The target is a PTS EIIB type-3 domain-containing protein from Enterococcus, possibly a single domain of a longer chain. Its binding site combines helices, strands and loops, with hydrophobic side chains lying among lysines and acidic residues. The binder is a nanobody of 119 residues.

Target sequence: MKKVLWIYSLNVADGGGPIGYAVNTVGILTKERQAKLQGELGPAISLQFISYDITSKAVPAADLIIFNDRDAIYLSEAVKKNGLAISYRDLLIGNEEKIIQMIKAFFELPKN

Starting binder sequence: QVQLVESGGGLVQAGGSLRLSCTASGRTSRIFRMAWFRQAPGKEREFLATVYVGFDSTYYMDSVKGRFTISRDKGKNTVYLQMDSLKPEDTAVYYCTATRRGRIGFDYWGQGTQVTVSS

Folding the sequences together gives this model.
Amino acid sequence: MKKVLWIYSLNVADGGGPIGYAVNTVGILTKERQAKLQGELGPAISLQFISYDITSKAVPAADLIIFNDRDAIYLSEAVKKNGLAISYRDLLIGNEEKIIQMIKAFFELPKN
Amino acid sequence: QVQLVESGGGLVQAGGSLRLSCTASGRTSRIFRMAWFRQAPGKEREFLATVYVGFDSTYYMDSVKGRFTISRDKGKNTVYLQMDSLKPEDTAVYYCTATRRGRIGFDYWGQGTQVTVSS
Repeated sequence: MKKVLWIYSLNVADGGGPIGYAVNTVGILTKERQAKLQGELGPAISLQFISYDITSKAVPAADLIIFNDRDAIYLSEAVKKNGLAISYRDLLIGNEEKIIQMIKAFFELPKN
Repeated sequence: QVQLVESGGGLVQAGGSLRLSCTASGRTSRIFRMAWFRQAPGKEREFLATVYVGFDSTYYMDSVKGRFTISRDKGKNTVYLQMDSLKPEDTAVYYCTATRRGRIGFDYWGQGTQVTVSS
């Protein structure tokens, strides 16, 4: 099973919630949409949505890290160059199929 | 094994333009993305832009967004970097790189092409 971490919000230091500069995807990447994305990826992929501490220099441990292109200004270069940048516009217009196909292509899994 | 060959570097005046090319050869079917880096003398390599092969998705670092455009010729396994509004600070060796499917990182590197921007 492949581990995918999607940085969907940003925070500062341990124990803090999202802060005011984080790209807010709550109205876009709802719990219902998250569950749908997880279901469409199938059993070979574990997708987790995480908040990333911007004071950290660590790259989170995963087989693939995903970040929204609009969050990039707040992320370290190590995260950005090692991660898969996805279009915030694609999220706004509901084009999750493209994102799912990029993830499946990366892991060489069959298309739906 | 994949070979990457850059071309199109040279000397250009500030404010001018250059188009770099990178052609991939060998076992290219598993390439997931191609990207450009640059390295100025005495500095670390800087990631610039990437294109995700098989998708019309690109990503740019802020330092070059709006001035540089990455594109791909699907039929030729070639990636381009169009560089506009060049500044002396853009003087560097430019490297093409590629990532294989299934593994994050940059697995293959070209030998680089020199870009020199004069004032």

Residues are numbered sequentially along each chain, not by an antibody scheme. Every structure and binding change described here is a computational prediction, not an observation.

In the starting model, the binder's CDR2 lays Y52 against target L84 and M102, F55 against target Q101, M102 and A105, and Y59 against target F67, A72 and A85. CDR1 adds the ring of F32 and polar contacts from R30 and R33. CDR3 runs past target F106 and E108, while the framework meets target E77, K80 and K81. Each candidate is made from, and compared with, the best design so far, called the baseline.

The first candidate, with F55->L and Y59->M, should bind the target far less avidly than the starting design. Two CDR2 rings give way to aliphatic side chains, and the model finds no reliable placement for the binder. Losing their broad packing surfaces is a plausible cause, although the two swaps cannot be judged separately.

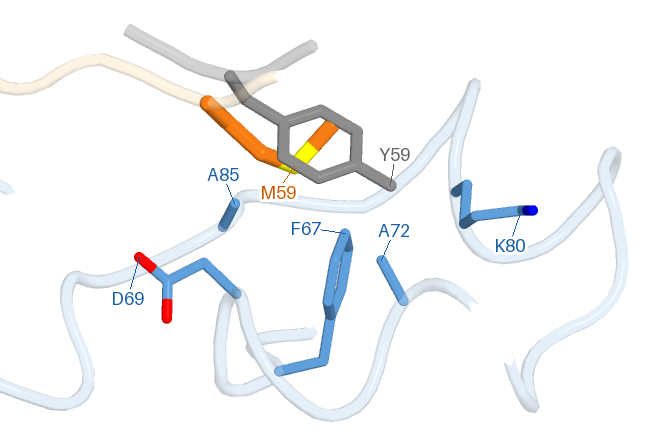
Binder Y59->M is shown near target F67, A72 and A85, with the old side chain gray, the new one orange and target residues blue. Here and below, any dashes link polar atoms that lie close in one sampled model; only those that persist from model to model count as bonds in the text.

The predicted effect of R101->K with G105->H, both in CDR3, is to improve binding. Position 101 still rests against target E108, and position 105 still only grazes target N82. Elsewhere, binder Y59 gains packing with target K80 and binder M61 with target E77, while binder I104 eases away from target L64. A small resettling of the interface may explain the gain. Both swaps enter the baseline.

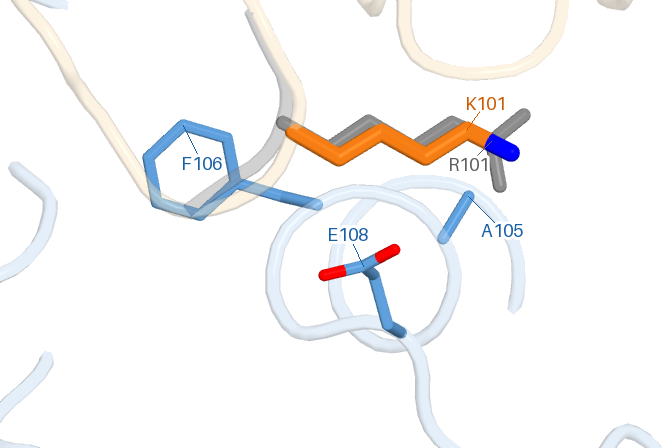
Binder R101->K is shown beside target A105, F106 and E108.

Modeling suggests that, upon G102->R and R103->K, the binder loses much of its affinity. The new arginine in CDR3 keeps the glycine's backbone hydrogen bond to target F106, adds packing with target F107 and E108, and forms a salt bridge to the latter. Position 103 skims target F106 as before. These apparently favorable contacts do not explain the loss.

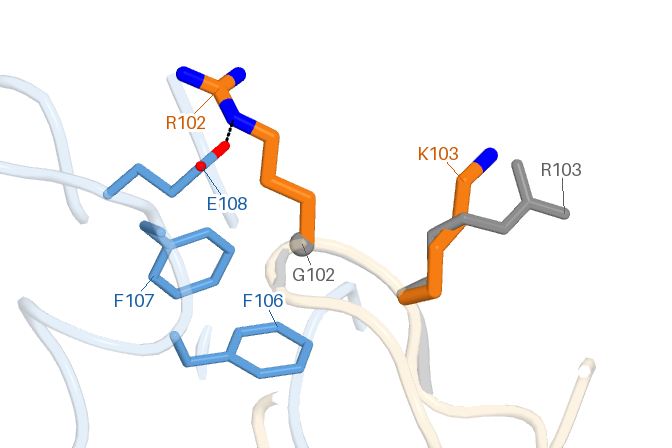
Binder G102->R and R103->K appear with target F106, F107 and E108.

With I104->G, the binder is expected to bind far less avidly. This CDR3 isoleucine touches target L64, N82 and F106 only lightly, and glycine no longer reaches the leucine. The backbone hydrogen bond from binder F47 to target E77 also disappears. Glycine may leave a hydrophobic gap or make the loop too flexible.

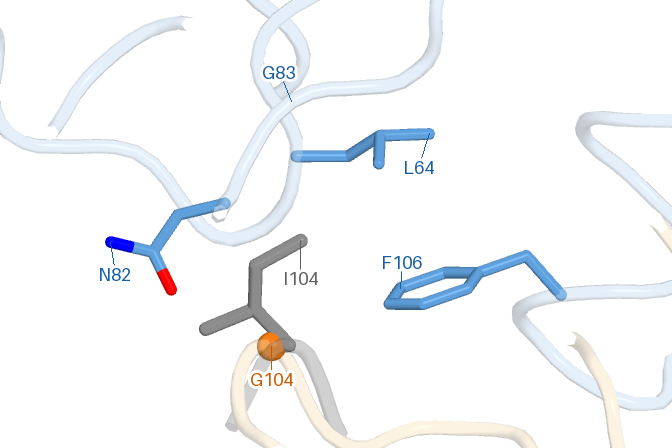
Binder I104->G is drawn among target L64, N82 and F106.

S57->A is worth a look, because it sharply impairs predicted binding. The swap removes only a hydroxyl from CDR2, but that group hydrogen-bonds to target K98. Alanine merely brushes target K98 and M102, and binder M61 loses its packing with target E77. A new backbone hydrogen bond from binder D56 to target K98 appears to be poor compensation.

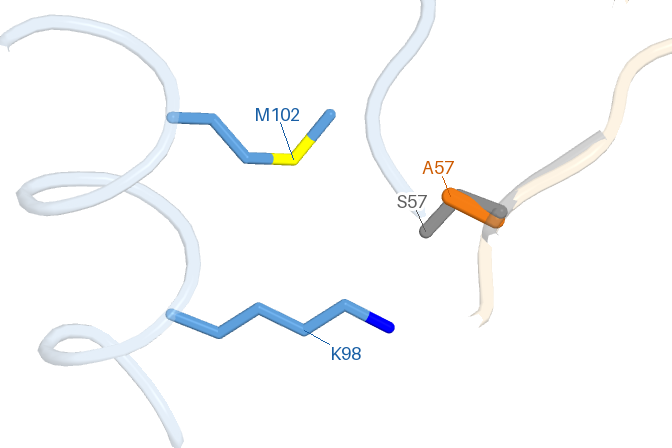
Binder S57->A is shown with target K98 and M102.

The candidate with F55->P should bind much less avidly than the baseline. The phenylalanine covers target Q101, M102 and A105 along a helix, and the proline variant yields no dependable complex. Proline both removes the aromatic surface and restricts the backbone, so lost packing and a distorted CDR2 are each possible causes.

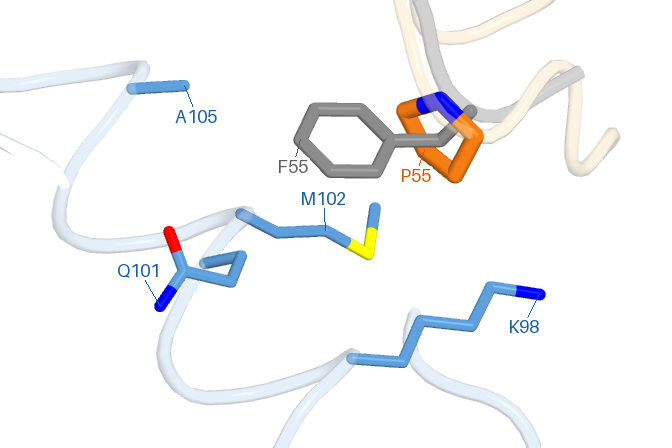
Binder F55->P is laid onto the baseline pose near target Q101, M102 and A105.

What Y52->F with F55->L does to computed binding is reduce it greatly. Binder Y52 packs against target L84, A85 and M102 and hydrogen-bonds to the A85 backbone. Phenylalanine lacks its hydroxyl, and leucine at 55 offers the target helix less surface. The bound arrangement is too uncertain to interpret, and either swap could be responsible.

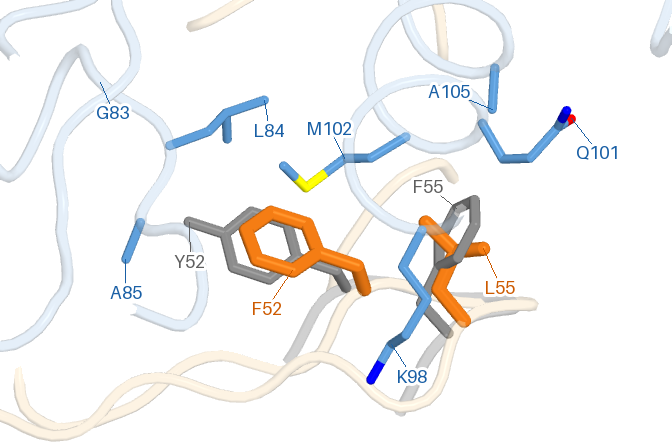
Binder Y52->F and F55->L appear with target L84, A85, Q101, M102 and A105.

Modeling suggests that F32->V with G102->W costs the binder a great deal of affinity. In the baseline, F32 of CDR1 lies against target L84, A105 and F106, and G102 bonds to the backbone of that same target F106. No convincing complex emerges. Valine may be too short for the patch, or tryptophan too bulky where the backbones meet.

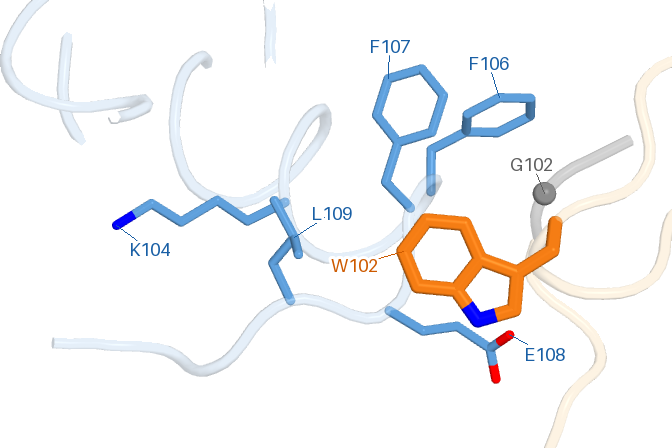
Binder G102->W is laid onto the baseline pose beside target F106, F107 and E108.

With R30->Y and R103->Y, the model expects the binder to bind less avidly. R30 in CDR1 forms a salt bridge with target E108, whereas the uncharged tyrosine finds no lasting partner. Position 103 stays at the fringe of target F106, and binder I104 regains packing with target L64. The missing charge pair is a reasonable explanation, though it is not tested alone.

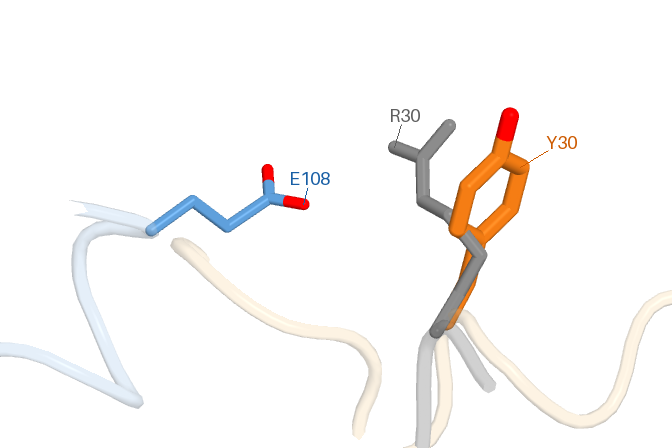
Binder R30->Y is shown with target E108.

The pairing of T99->G and K101->V is worth a look, because it improves predicted binding. Neither residue at CDR3 position 99 makes a persistent target contact, and valine at 101 leans on target E108 as lysine does. The contacts thus leave the gain unexplained, although a change in the loop's preferred shape is conceivable. This candidate becomes the baseline.

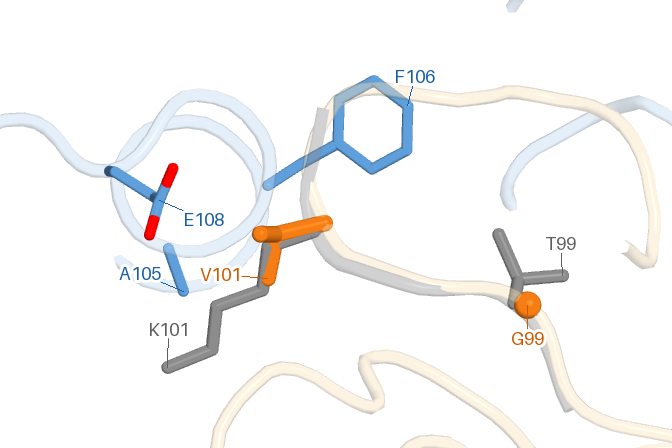
Binder K101->V and T99->G appear with target A105, F106 and E108.

The binder with Y52->R should bind far less avidly than this new baseline. The model cannot settle on a placement for it. Since the tyrosine sits against target L84, A85 and M102, a flexible, charged side chain is probably a poor match for that largely nonpolar surface.

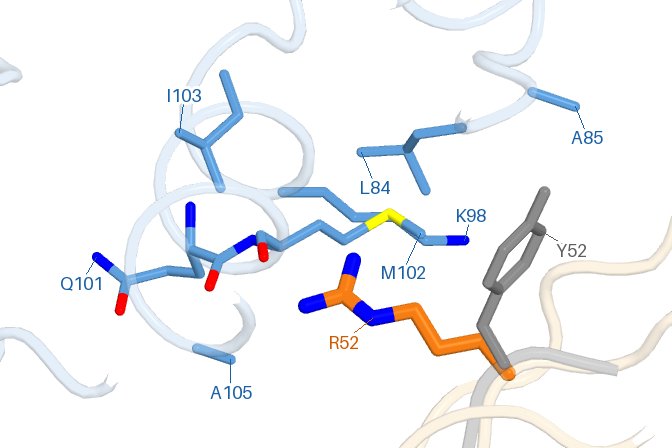
Binder Y52->R is laid onto the baseline pose near target L84, A85 and M102.

The computed effect of R33->Q with F55->N is a steep reduction in binding. Baseline R33 in CDR1 hydrogen-bonds to the backbone of target K81 and G83, while F55 covers the helix around target M102. The variant has no trustworthy bound structure. Glutamine may lack the reach or charge of arginine, and asparagine is small and polar for a packing role, but their shares are unknown.

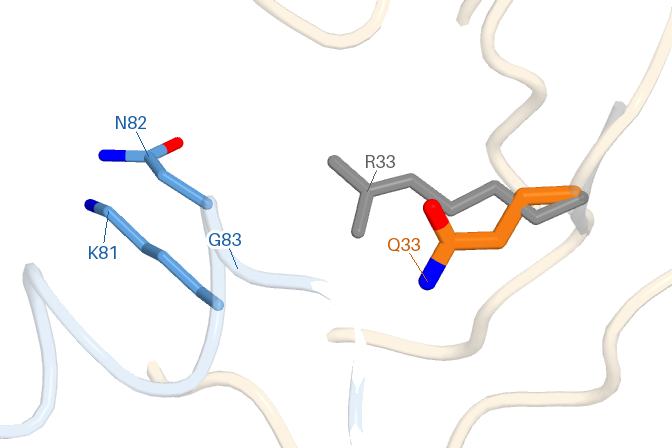
Binder R33->Q is laid onto the baseline pose beside target K81, N82 and G83.

Modeling suggests that, upon Y59->D and H105->N, the binder suffers a large loss of affinity. Binder Y59 spans target F67, A72, K80 and A85, whereas H105 hardly meets target N82. The new contacts cannot be assigned with confidence. Putting a short, charged side chain on a mostly hydrophobic patch seems the likelier problem, although the pair does not prove it.

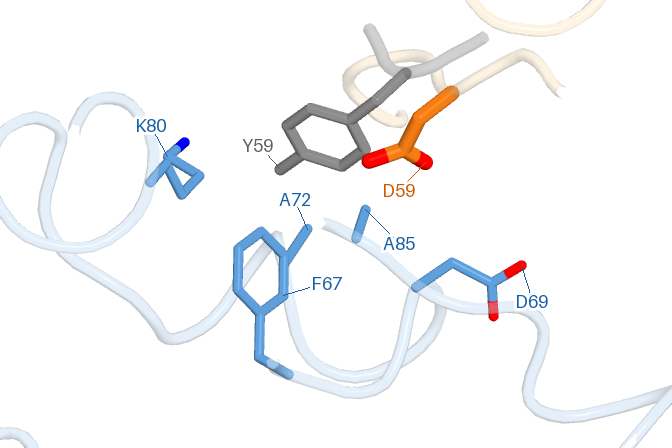
Binder Y59->D is drawn among target F67, D69, A72, K80 and A85.

With F32->D and S57->V, the binder is predicted to bind much less avidly. Aspartate brings a charge to the position facing target L84, A105 and F106, and valine lacks the hydroxyl that bonds to target K98. Either mismatch could contribute, and the model offers no reliable complex to distinguish them.

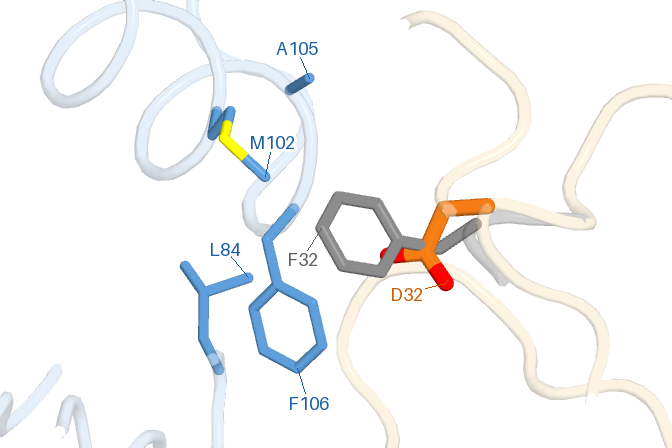
Binder F32->D is laid onto the baseline pose near target L84, A105 and F106.

Y52->W deserves attention, because it severely impairs modeled binding. Tryptophan keeps contact with target L84 and reaches target F106, but gives up target M102 and both the packing and the hydrogen bond at target A85. Binder F32, R33 and S57 also lose their respective contacts with target L84, G83 and K98, although binder V101 gains one with target F106. The larger ring seems to disturb its neighbors.

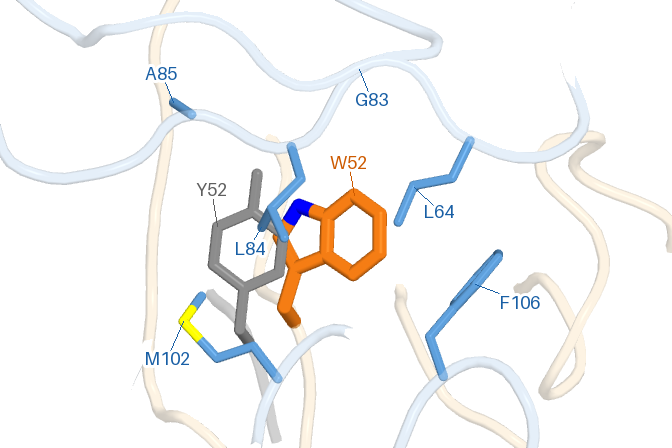
Binder Y52->W is shown with target L84, A85, M102 and F106.

The candidate with Y59->W and G102->I should bind far less avidly than the baseline. Both swaps add bulk, one at the patch around target F67 and A72, the other at the backbone bond to target F106. Crowding at either site is plausible, but the binder's placement is too uncertain to show it.

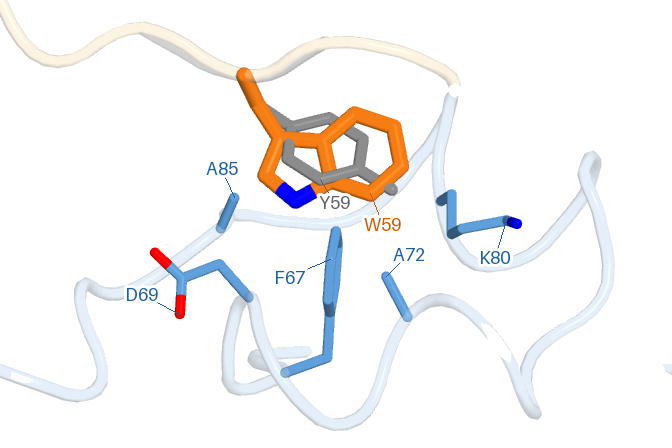
Binder Y59->W is laid onto the baseline pose among target F67, A72, K80 and A85.

What R33->K does to predicted binding is improve it. Lysine retains the positive charge and the hydrogen bond to the backbone of target K81, but drops the bond to target G83. Meanwhile, binder I104 gains packing with target N82. The slimmer side chain may let its neighbors fit more closely, outweighing the lost bond. The swap is carried into the baseline.

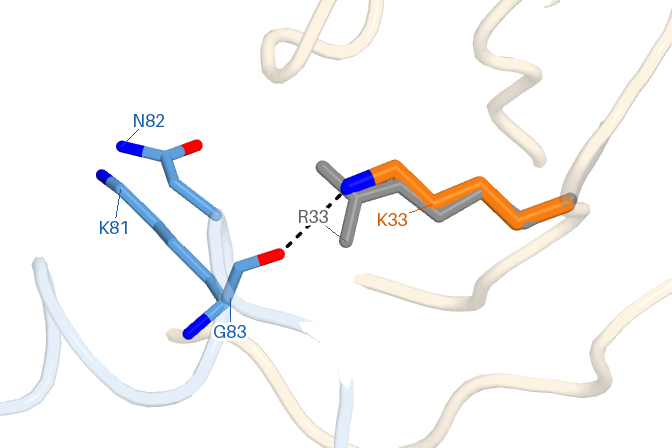
Binder R33->K is shown beside target K81, N82 and G83.

Modeling suggests that, upon Y52->I, the binder loses affinity. In this baseline the tyrosine hydrogen-bonds to the backbone of both target G83 and A85, besides packing against target L84, A85 and M102. Isoleucine keeps only the packing with the leucine. Together with the other swaps here, this implies that tyrosine's particular shape and hydroxyl matter beyond simple hydrophobicity.

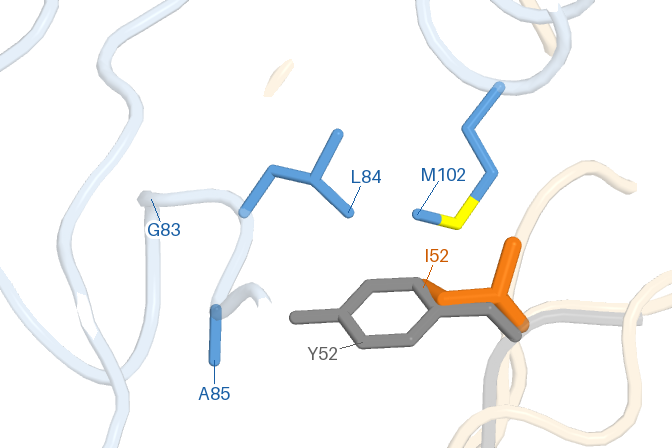
Binder Y52->I appears with target G83, L84, A85 and M102.

With S57->L, the binder is expected to bind far less avidly. Serine now makes only glancing contact with target K98 and M102, so a lost hydrogen bond is not an evident cause. Leucine packs against target M102, but binder Y52 loses its packing with target A85. Since alanine also fares badly, the position may need a side chain that is both small and polar.

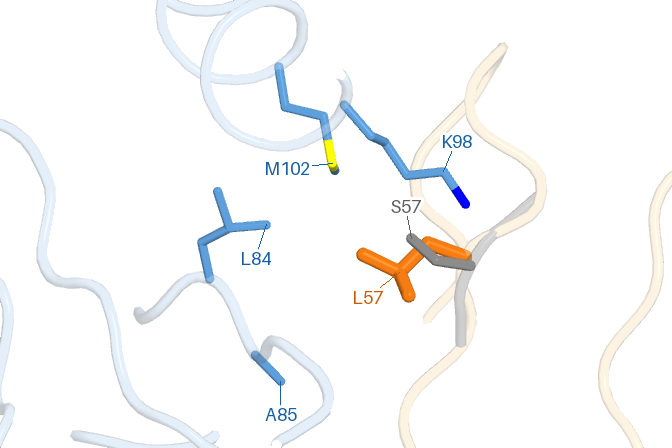
Binder S57->L is drawn near target A85, K98 and M102.

The best design overall is therefore the baseline established by R33->K. Relative to the start it carries R33->K, T99->G, R101->V and G105->H. It is predicted to bind far better than the starting binder, and its interface is modeled with confidence.

Final binder sequence: QVQLVESGGGLVQAGGSLRLSCTASGRTSRIFKMAWFRQAPGKEREFLATVYVGFDSTYYMDSVKGRFTISRDKGKNTVYLQMDSLKPEDTAVYYCTAGRVGRIHFDYWGQGTQVTVSS

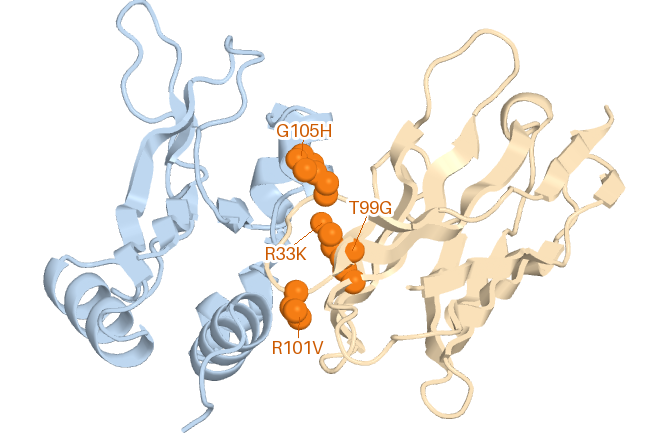
The final complex shows the target in pale blue and the binder in pale orange, with side chains that differ from the start as orange spheres.

Against this target, the predictions favor an aromatic core on the binder. Y52 packs on the strand at target L84 and A85 while bonding to the backbone, and F55 covers the helix around target M102. Single swaps support both. F32 and Y59 cover adjoining hydrophobic patches, though the evidence for them comes only from paired swaps. Binder framework residues F37, F47 and M61, together with the binder's own F106, extend the interface over target E77, K80 and K81.

Around that core, the predictions favor lysine over arginine at binder position 33, a small polar serine at 57 and a hydrophobic isoleucine at 104. More tentatively, they favor arginine at 30 to pair with target E108, and glycine at 102 where the backbones meet. Binder positions 99, 101 and 105 leave room for change, with glycine, valine and histidine the best combination tried. The swaps to avoid are those that shrink, enlarge or charge the core rings, and those that gain a local contact while disturbing the neighbors' fit.